# Shaping a minibinder for a DUF4440 domain-containing protein

The target is a DUF4440 domain-containing protein from Hyphomicrobiales. Its binding site combines a helical face, where small nonpolar residues lie among charged ones, with neighbouring strands and loops that carry aromatic side chains.

Target sequence: MSTSDPGAEHEAEVPSLSDLFDDYATAYDDYEPQALADCFAYPCTIWQFGKGNVFADEEELLENIEALFGVLEREEVVHTRYEILHQAISGDTAHATLHWTHEREGGEEAMSFACHYLLIRDDDQWLVASIVNE

Starting minibinder, 93 residues: HRRPNVLELETPEEIQALIEELERIKKTSPDKELIERVIALLERIRDAKARGEIGDEVRVYVYRAPRGVYVTVVMPDKAMMLFIDKEPSPLNQ

This is the structural model for those sequences.
Amino acid sequence: MSTSDPGAEHEAEVPSLSDLFDDYATAYDDYEPQALADCFAYPCTIWQFGKGNVFADEEELLENIEALFGVLEREEVVHTRYEILHQAISGDTAHATLHWTHEREGGEEAMSFACHYLLIRDDDQWLVASIVNE
Amino acid sequence: HRRPNVLELETPEEIQALIEELERIKKTSPDKELIERVIALLERIRDAKARGEIGDEVRVYVYRAPRGVYVTVVMPDKAMMLFIDKEPSPLNQ
Repeated sequence: MSTSDPGAEHEAEVPSLSDLFDDYATAYDDYEPQALADCFAYPCTIWQFGKGNVFADEEELLENIEALFGVLEREEVVHTRYEILHQAISGDTAHATLHWTHEREGGEEAMSFACHYLLIRDDDQWLVASIVNE
Repeated sequence: HRRPNVLELETPEEIQALIEELERIKKTSPDKELIERVIALLERIRDAKARGEIGDEVRVYVYRAPRGVYVTVVMPDKAMMLFIDKEPSPLNQ
């Protein structure tokens, strides 16, 4: 629900990338792998260390997410936040660069990193199609 | 349905055991170059820990899944999770 001033009427028809990434961050905070997997289109790709991995369906990506959440649990992460460093939207396609920060209790940083996203819109929902990790 | 067991490799010996496992996977993998790079990274971490040049600020995790092995390295300013497929799909060839 938008609470913007009267000049924000033209924003009501297009979902923001923040709507997607707020759900993404909440899935991290709740440690709910399914909620994170729901943020993706399938097939999707994730690139890191010069290797592209294709996840043909939700089950394959859930394996990856569970490995990630296992590390976050061992790192005692209790809060995840993001900042959008750059974004561009063109019709039903978008890209964004985010900086993620995973924090322990008391605000200590456990880890942080940048991710580059390619996104598609489906039925007024932005979905991640590809990630390139730094 | 069970939450995966992610294990931290705290000692040079534990890291060496992972290196040896990756050497075995490499023998049948189409991703030999990737695996060699992961091994090289792990060797540098193993040696630096053995010499006391780094401590707990660099942490290595492993998760062994049905489709392959996930290796995660957490450092003060970055984290990397690397999937090493035991039997890669044709799309990765």

The binder's sheet lies across the target helix that includes Glu60 to Glu75, with its N-terminal loop alongside, while its second helix and fourth strand meet target Phe49. All structures and effects on binding here are computed rather than measured.

## Step 1: V6L

V6L, in the binder's N-terminal loop, is predicted to weaken binding greatly relative to the start. Val6 rests against target Gly70 and Val71 and makes a backbone hydrogen bond to target Arg74. The variant cannot be placed reliably on the target, so its contacts offer no explanation.

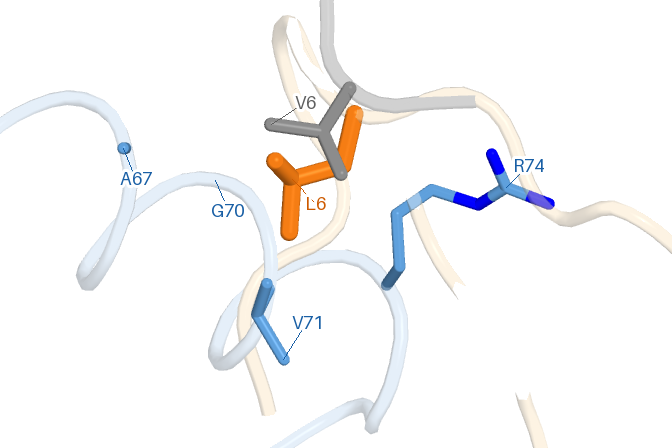
V6L laid onto the earlier design's pose, with the old side chain gray, the new one orange, and target Ala67, Gly70, Val71 and Arg74 blue. Throughout, dashed lines are the polar contacts of just the one model drawn; the discussion ignores those that don't recur across predictions.

## Step 2: V6Y

V6Y gives a poorer predicted binder than the start. Tyr6 keeps none of valine's contacts, and binder Pro4 leaves target Glu66. Hydrogen bonds appear elsewhere, but binder Arg67 loses its salt bridge to target Glu63. The large ring probably cannot settle against this part of the helix.

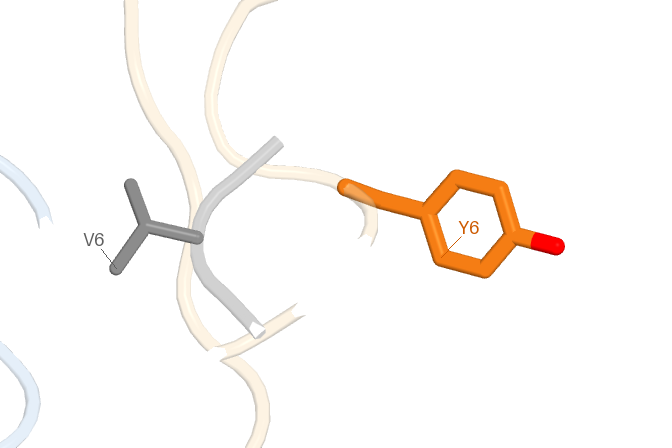
V6Y, with the old binder laid onto the new pose and no target residue near enough to draw.

## Step 3: V6N

V6N is predicted to impair binding, so the start remains the best design so far. Asn6 touches target Gly70 and hydrogen-bonds to the backbone of target Ala67, but gives up the contacts with Val71 and Arg74. A polar amide may be a poor exchange for a hydrocarbon on this nonpolar patch.

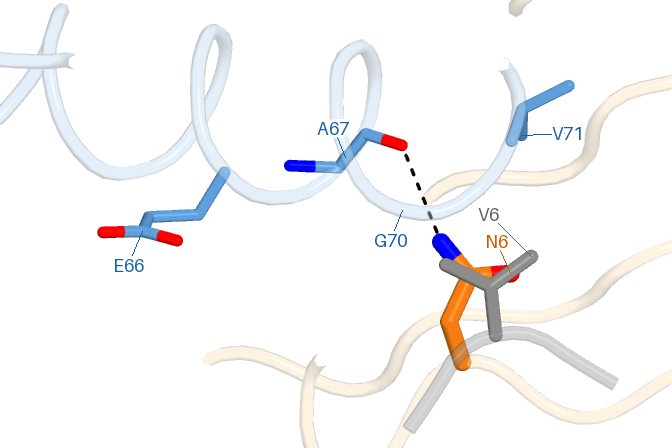
V6N beside target Glu66, Ala67, Gly70 and Val71.

## Step 4: G68R

G68R, in the binder's third strand, is predicted to improve binding and is carried forward. Glycine makes no lasting contact, whereas arginine reaches target Phe55. Binder Arg3 also gains contacts with target Glu66, Phe69 and Gly70, while binder Arg67 loses its contact with target Glu60 and its salt bridge to Glu63. A long, positive side chain plausibly suits an aromatic surface bordered by glutamates, though the shifts elsewhere may contribute.

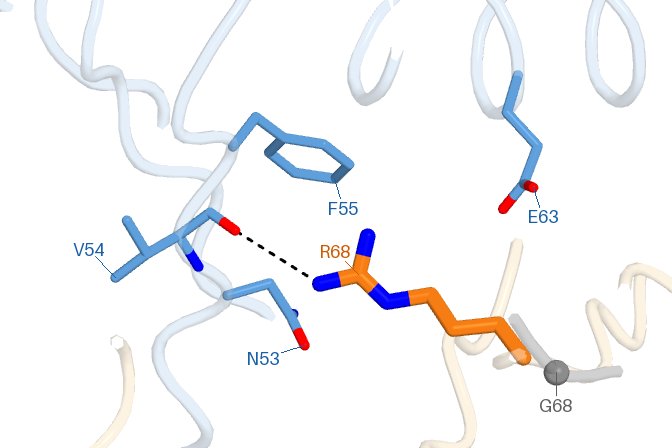
G68R with target Asn53, Val54, Phe55 and Glu63.

## Step 5: D85E

D85E, in the binder's fourth strand, leaves predicted binding about level with the G68R design and is not kept. The longer acid loses aspartate's salt bridge to target Lys51. Meanwhile, binder Arg68 trades target Phe55 for a salt bridge to Glu63, so losses and gains may roughly cancel.

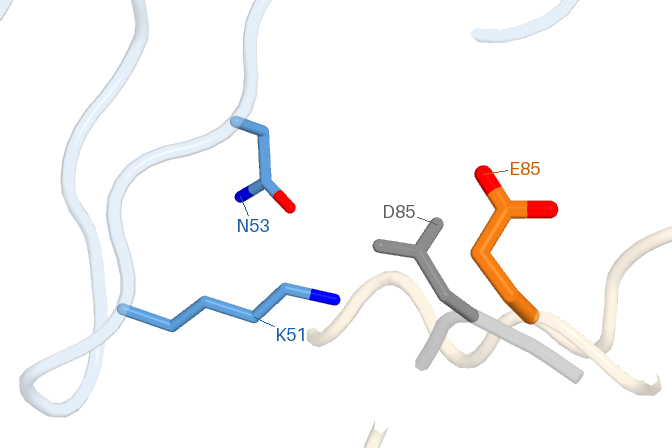
D85E near target Lys51 and Asn53.

## Step 6: R59Y

With R59Y in its second strand, the design is a much poorer predicted binder. Arg59 lies against target Glu75 and forms a salt bridge with it, while tyrosine only grazes that residue. Removing the charge should relieve repulsion from nearby target Arg104, but the pairing with Glu75 appears to matter far more.

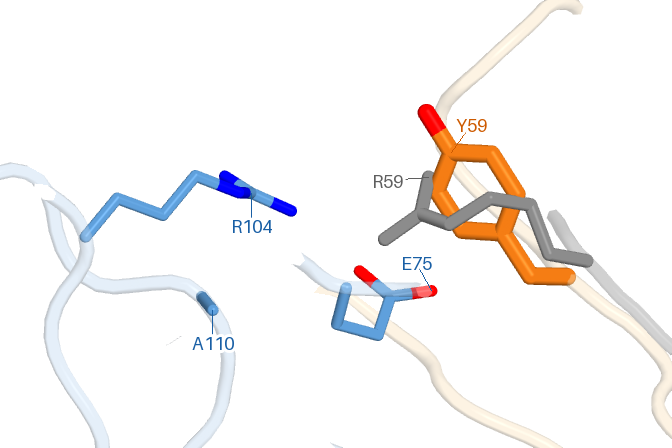
R59Y with target Glu75, Arg104 and Ala110.

## Step 7: P66L

P66L makes little difference to predicted binding and is set aside. Pro66, in the loop between the binder's second and third strands, only brushes target Glu63, and leucine finds no consistent partner. The position seems to contribute little.

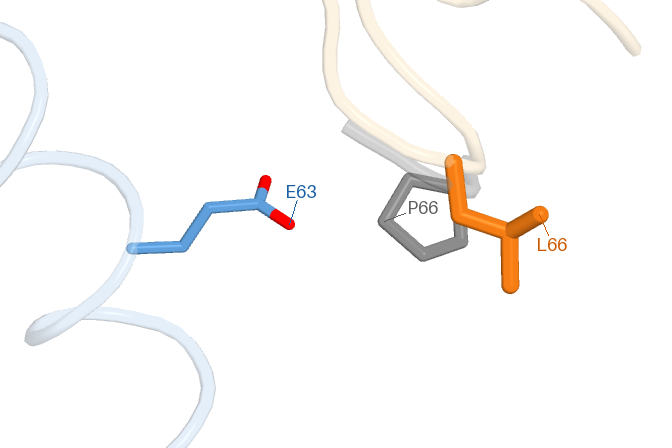
P66L near target Glu63.

## Step 8: R2K

Predicted binding is essentially unchanged by R2K, so the binder keeps Arg2. Neither residue holds a contact with the target from this spot near the N-terminus, and the substitution preserves the positive charge.

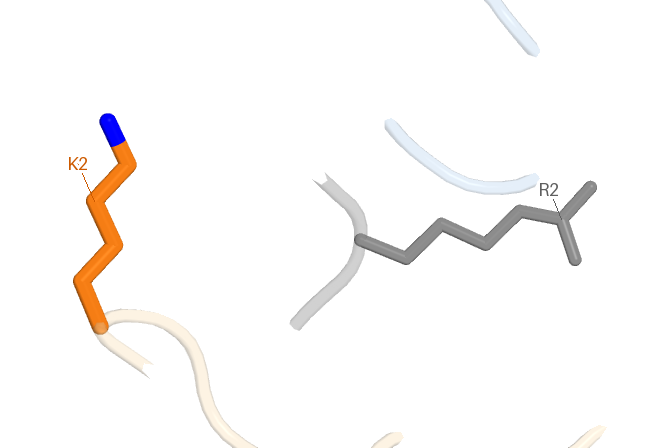
R2K, with the old binder laid onto the new pose and no target residue close enough to show.

## Step 9: L82F

L82F, in the binder's fourth strand, is predicted to strengthen binding and joins G68R in the best design so far. Leucine touches target Gln48 and Phe49. Phenylalanine touches only Phe49, but neighbouring binder Phe83 now lies against Gln48 and makes a backbone hydrogen bond to it. The aromatic pairing may seat this strand more snugly against the target.

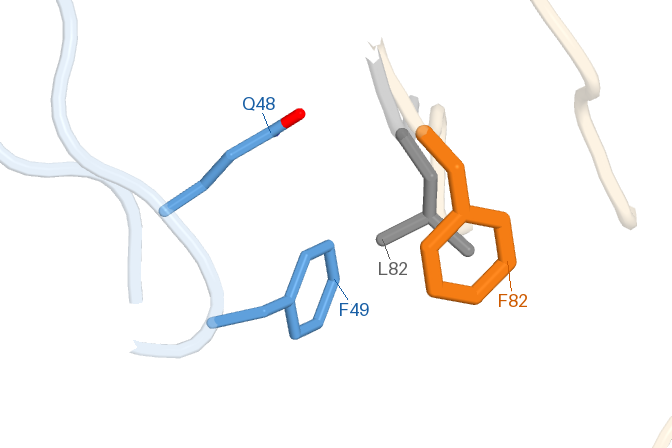
L82F beside target Gln48 and Phe49.

## Step 10: Y70R

Y70R, in the binder's third strand, is predicted to weaken binding. Tyr70 covers target Glu63, Asn64 and Ala67 and hydrogen-bonds to Glu63, whereas arginine merely skims Asn64 and Ala67. Binder Phe83 also loses its hydrogen bond to target Gln48. Despite the acid nearby, a broad ring seems more useful here than a positive charge.

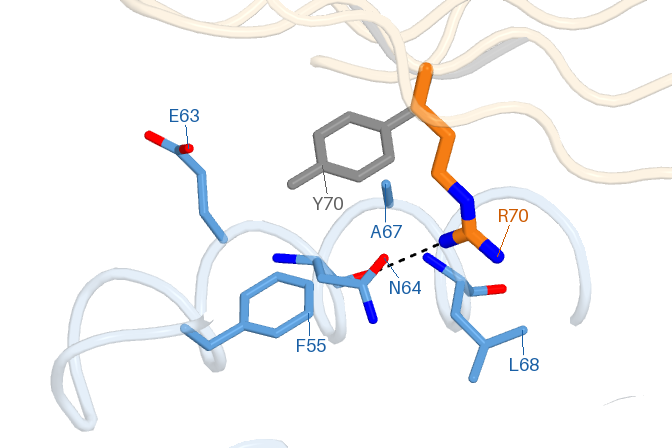
Y70R with target Phe55, Glu63, Asn64, Ala67 and Leu68.

## Step 11: L91F

L91F, in the binder's C-terminal loop, yields a comparable predicted binder and is not retained. The ring keeps leucine's contact with target Ala56 and adds Val54, while binder Val6 loses touch with target Val71. Extra contact from the tail apparently brings no net benefit.

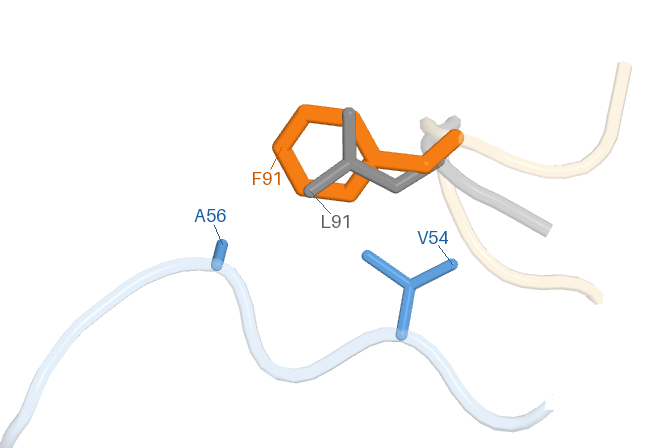
L91F next to target Val54 and Ala56.

## Step 12: L34V

L34V, in the binder's second helix, is predicted to impair binding. Leucine sits against target Phe49, but the shorter valine touches target Lys51 instead. Binder Arg37 also loses its hydrogen bond to the Phe49 backbone. Reduced nonpolar cover for that ring is a likely cause, and valine's lower preference for helices may add to it.

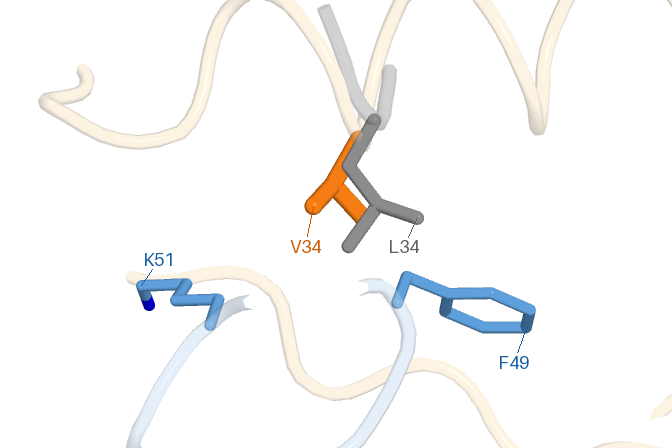
L34V with target Phe49 and Lys51.

## Step 13: R68Y

R68Y produces a far poorer predicted binder. In the best design so far, Arg68 lies against target Phe55 and hydrogen-bonds to the backbone of target Val54. Tyrosine does neither, making only glancing contact with target Glu63. Hydrogen bonds from binder Tyr70 and Phe83 disappear too. Taken with glycine's result, this suggests that arginine's flexible reach and charged, hydrogen-donating tip matter more than bulk.

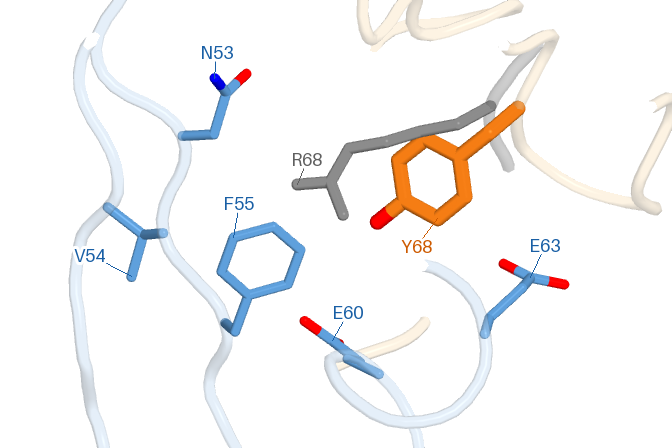
R68Y among target Asn53, Val54, Phe55, Glu60 and Glu63.

## Step 14: Y61H

Y61H, in the binder's second strand, is predicted to weaken binding. Histidine preserves tyrosine's contacts with target Val71 and Arg74 and its hydrogen bond to Glu75, but no longer nestles against that glutamate. The bond between binder Phe83 and target Gln48 is also lost. The larger ring probably supplies coverage that a hydrogen bond alone cannot replace.

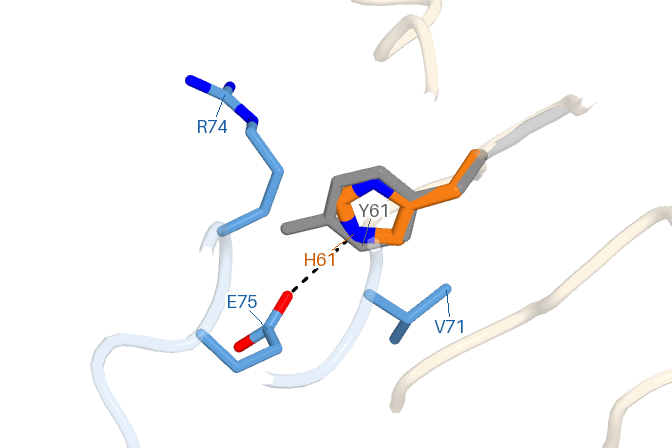
Y61H beside target Val71, Arg74 and Glu75.

## Step 15: V6L

V6L, now made alongside G68R and L82F, leaves predicted binding about the same and is not kept. Leucine retains valine's contacts with target Gly70 and Val71, though not the backbone hydrogen bond to Arg74. Binder Tyr70 also loses its hydrogen bond to target Glu63, while binder Tyr63 gains contact with target Glu66. The contrast with step 1 suggests that an interface better anchored elsewhere can absorb this substitution.

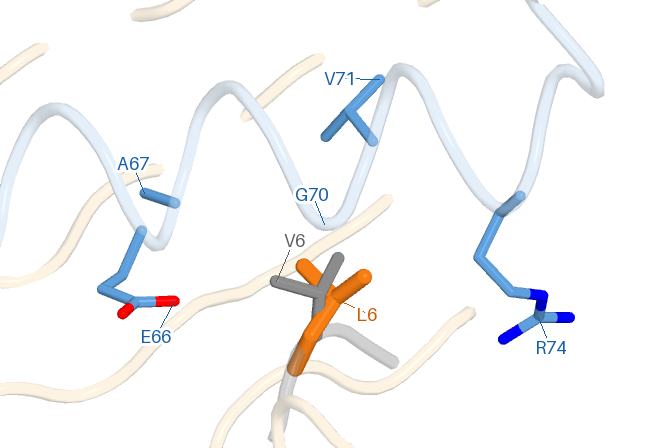
V6L with target Glu66, Ala67, Gly70, Val71 and Arg74.

## Step 16: R3F

R3F, in the binder's N-terminal loop, is predicted to improve binding and is carried forward. Arginine's salt bridges to target Glu66 and Glu73 go, but phenylalanine touches both residues, stays against Phe69 and Gly70, and extends to target Tyr31 and Pro33. Its backbone hydrogen-bonds to target Arg74 as well as Glu73.

Binder Arg2 now engages too, bonding to the backbones of target Asp30 and Tyr31 and forming a salt bridge with Glu32. The ring may settle into a nonpolar patch and position the loop around it, outweighing the hydrogen bonds lost by binder Arg37 and Tyr70.

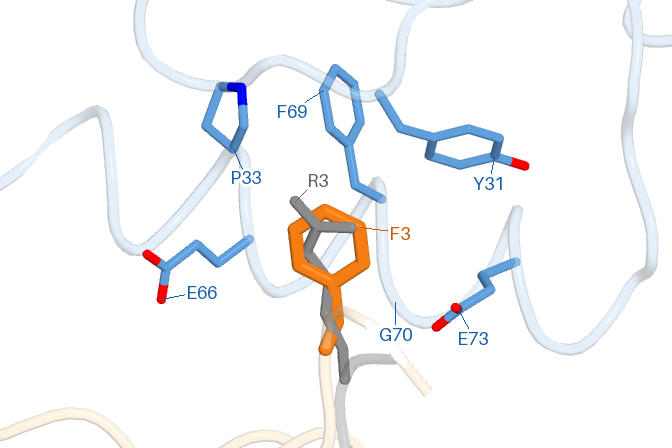
R3F among target Tyr31, Pro33, Glu66, Phe69, Gly70 and Glu73.

## Step 17: V74I

V74I, in the binder's third strand, has no clear effect on predicted binding, and valine stays. Both side chains lean on target Glu75, so the added carbon seems to find nothing new, although binder Leu91 gains contact with target Val54.

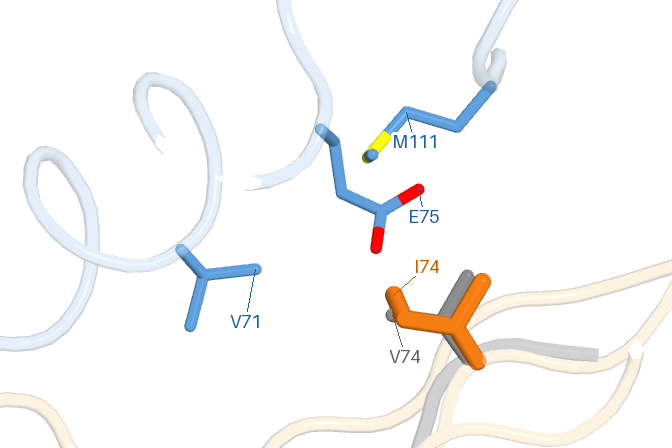
V74I near target Val71, Glu75 and Met111.

## What this target wants from a binder

The best design overall carries R3F, G68R and L82F and is a far better predicted binder than the start.

Final sequence: HRFPNVLELETPEEIQALIEELERIKKTSPDKELIERVIALLERIRDAKARGEIGDEVRVYVYRAPRRVYVTVVMPDKAMMFFIDKEPSPLNQ

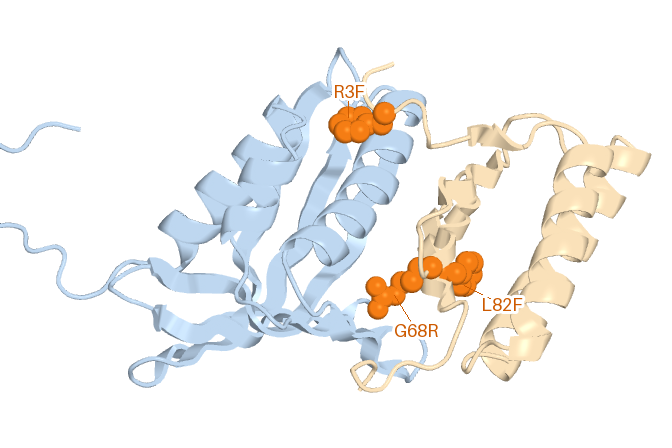
The final complex, with the target pale blue, the binder pale orange and side chains that differ from the start as orange spheres.

The predictions favor nonpolar side chains against the target's aromatic patches: phenylalanine at binder position 3 for target Tyr31, Pro33 and Phe69, and phenylalanine at 82 with leucine at 34 for target Phe49. Along the target helix, they favor tyrosines at binder positions 61 and 70 and a compact nonpolar residue at 6, where valine is the safest of those tried. Arginine is preferred at binder position 59, opposite target Glu75, and at 68, where it reaches target Val54, Phe55 and Glu60.

The substitutions to avoid, by the same predictions, are tyrosine for either of those arginines, valine at 34, histidine at 61, arginine at 70, and tyrosine or asparagine at 6. The backbone hydrogen bond from binder Phe83 to target Gln48 looks worth preserving, since several poorer variants lose it, although none isolates its effect. The substitutions tried at binder positions 66, 74, 85 and 91 are tolerated but offer no predicted gain.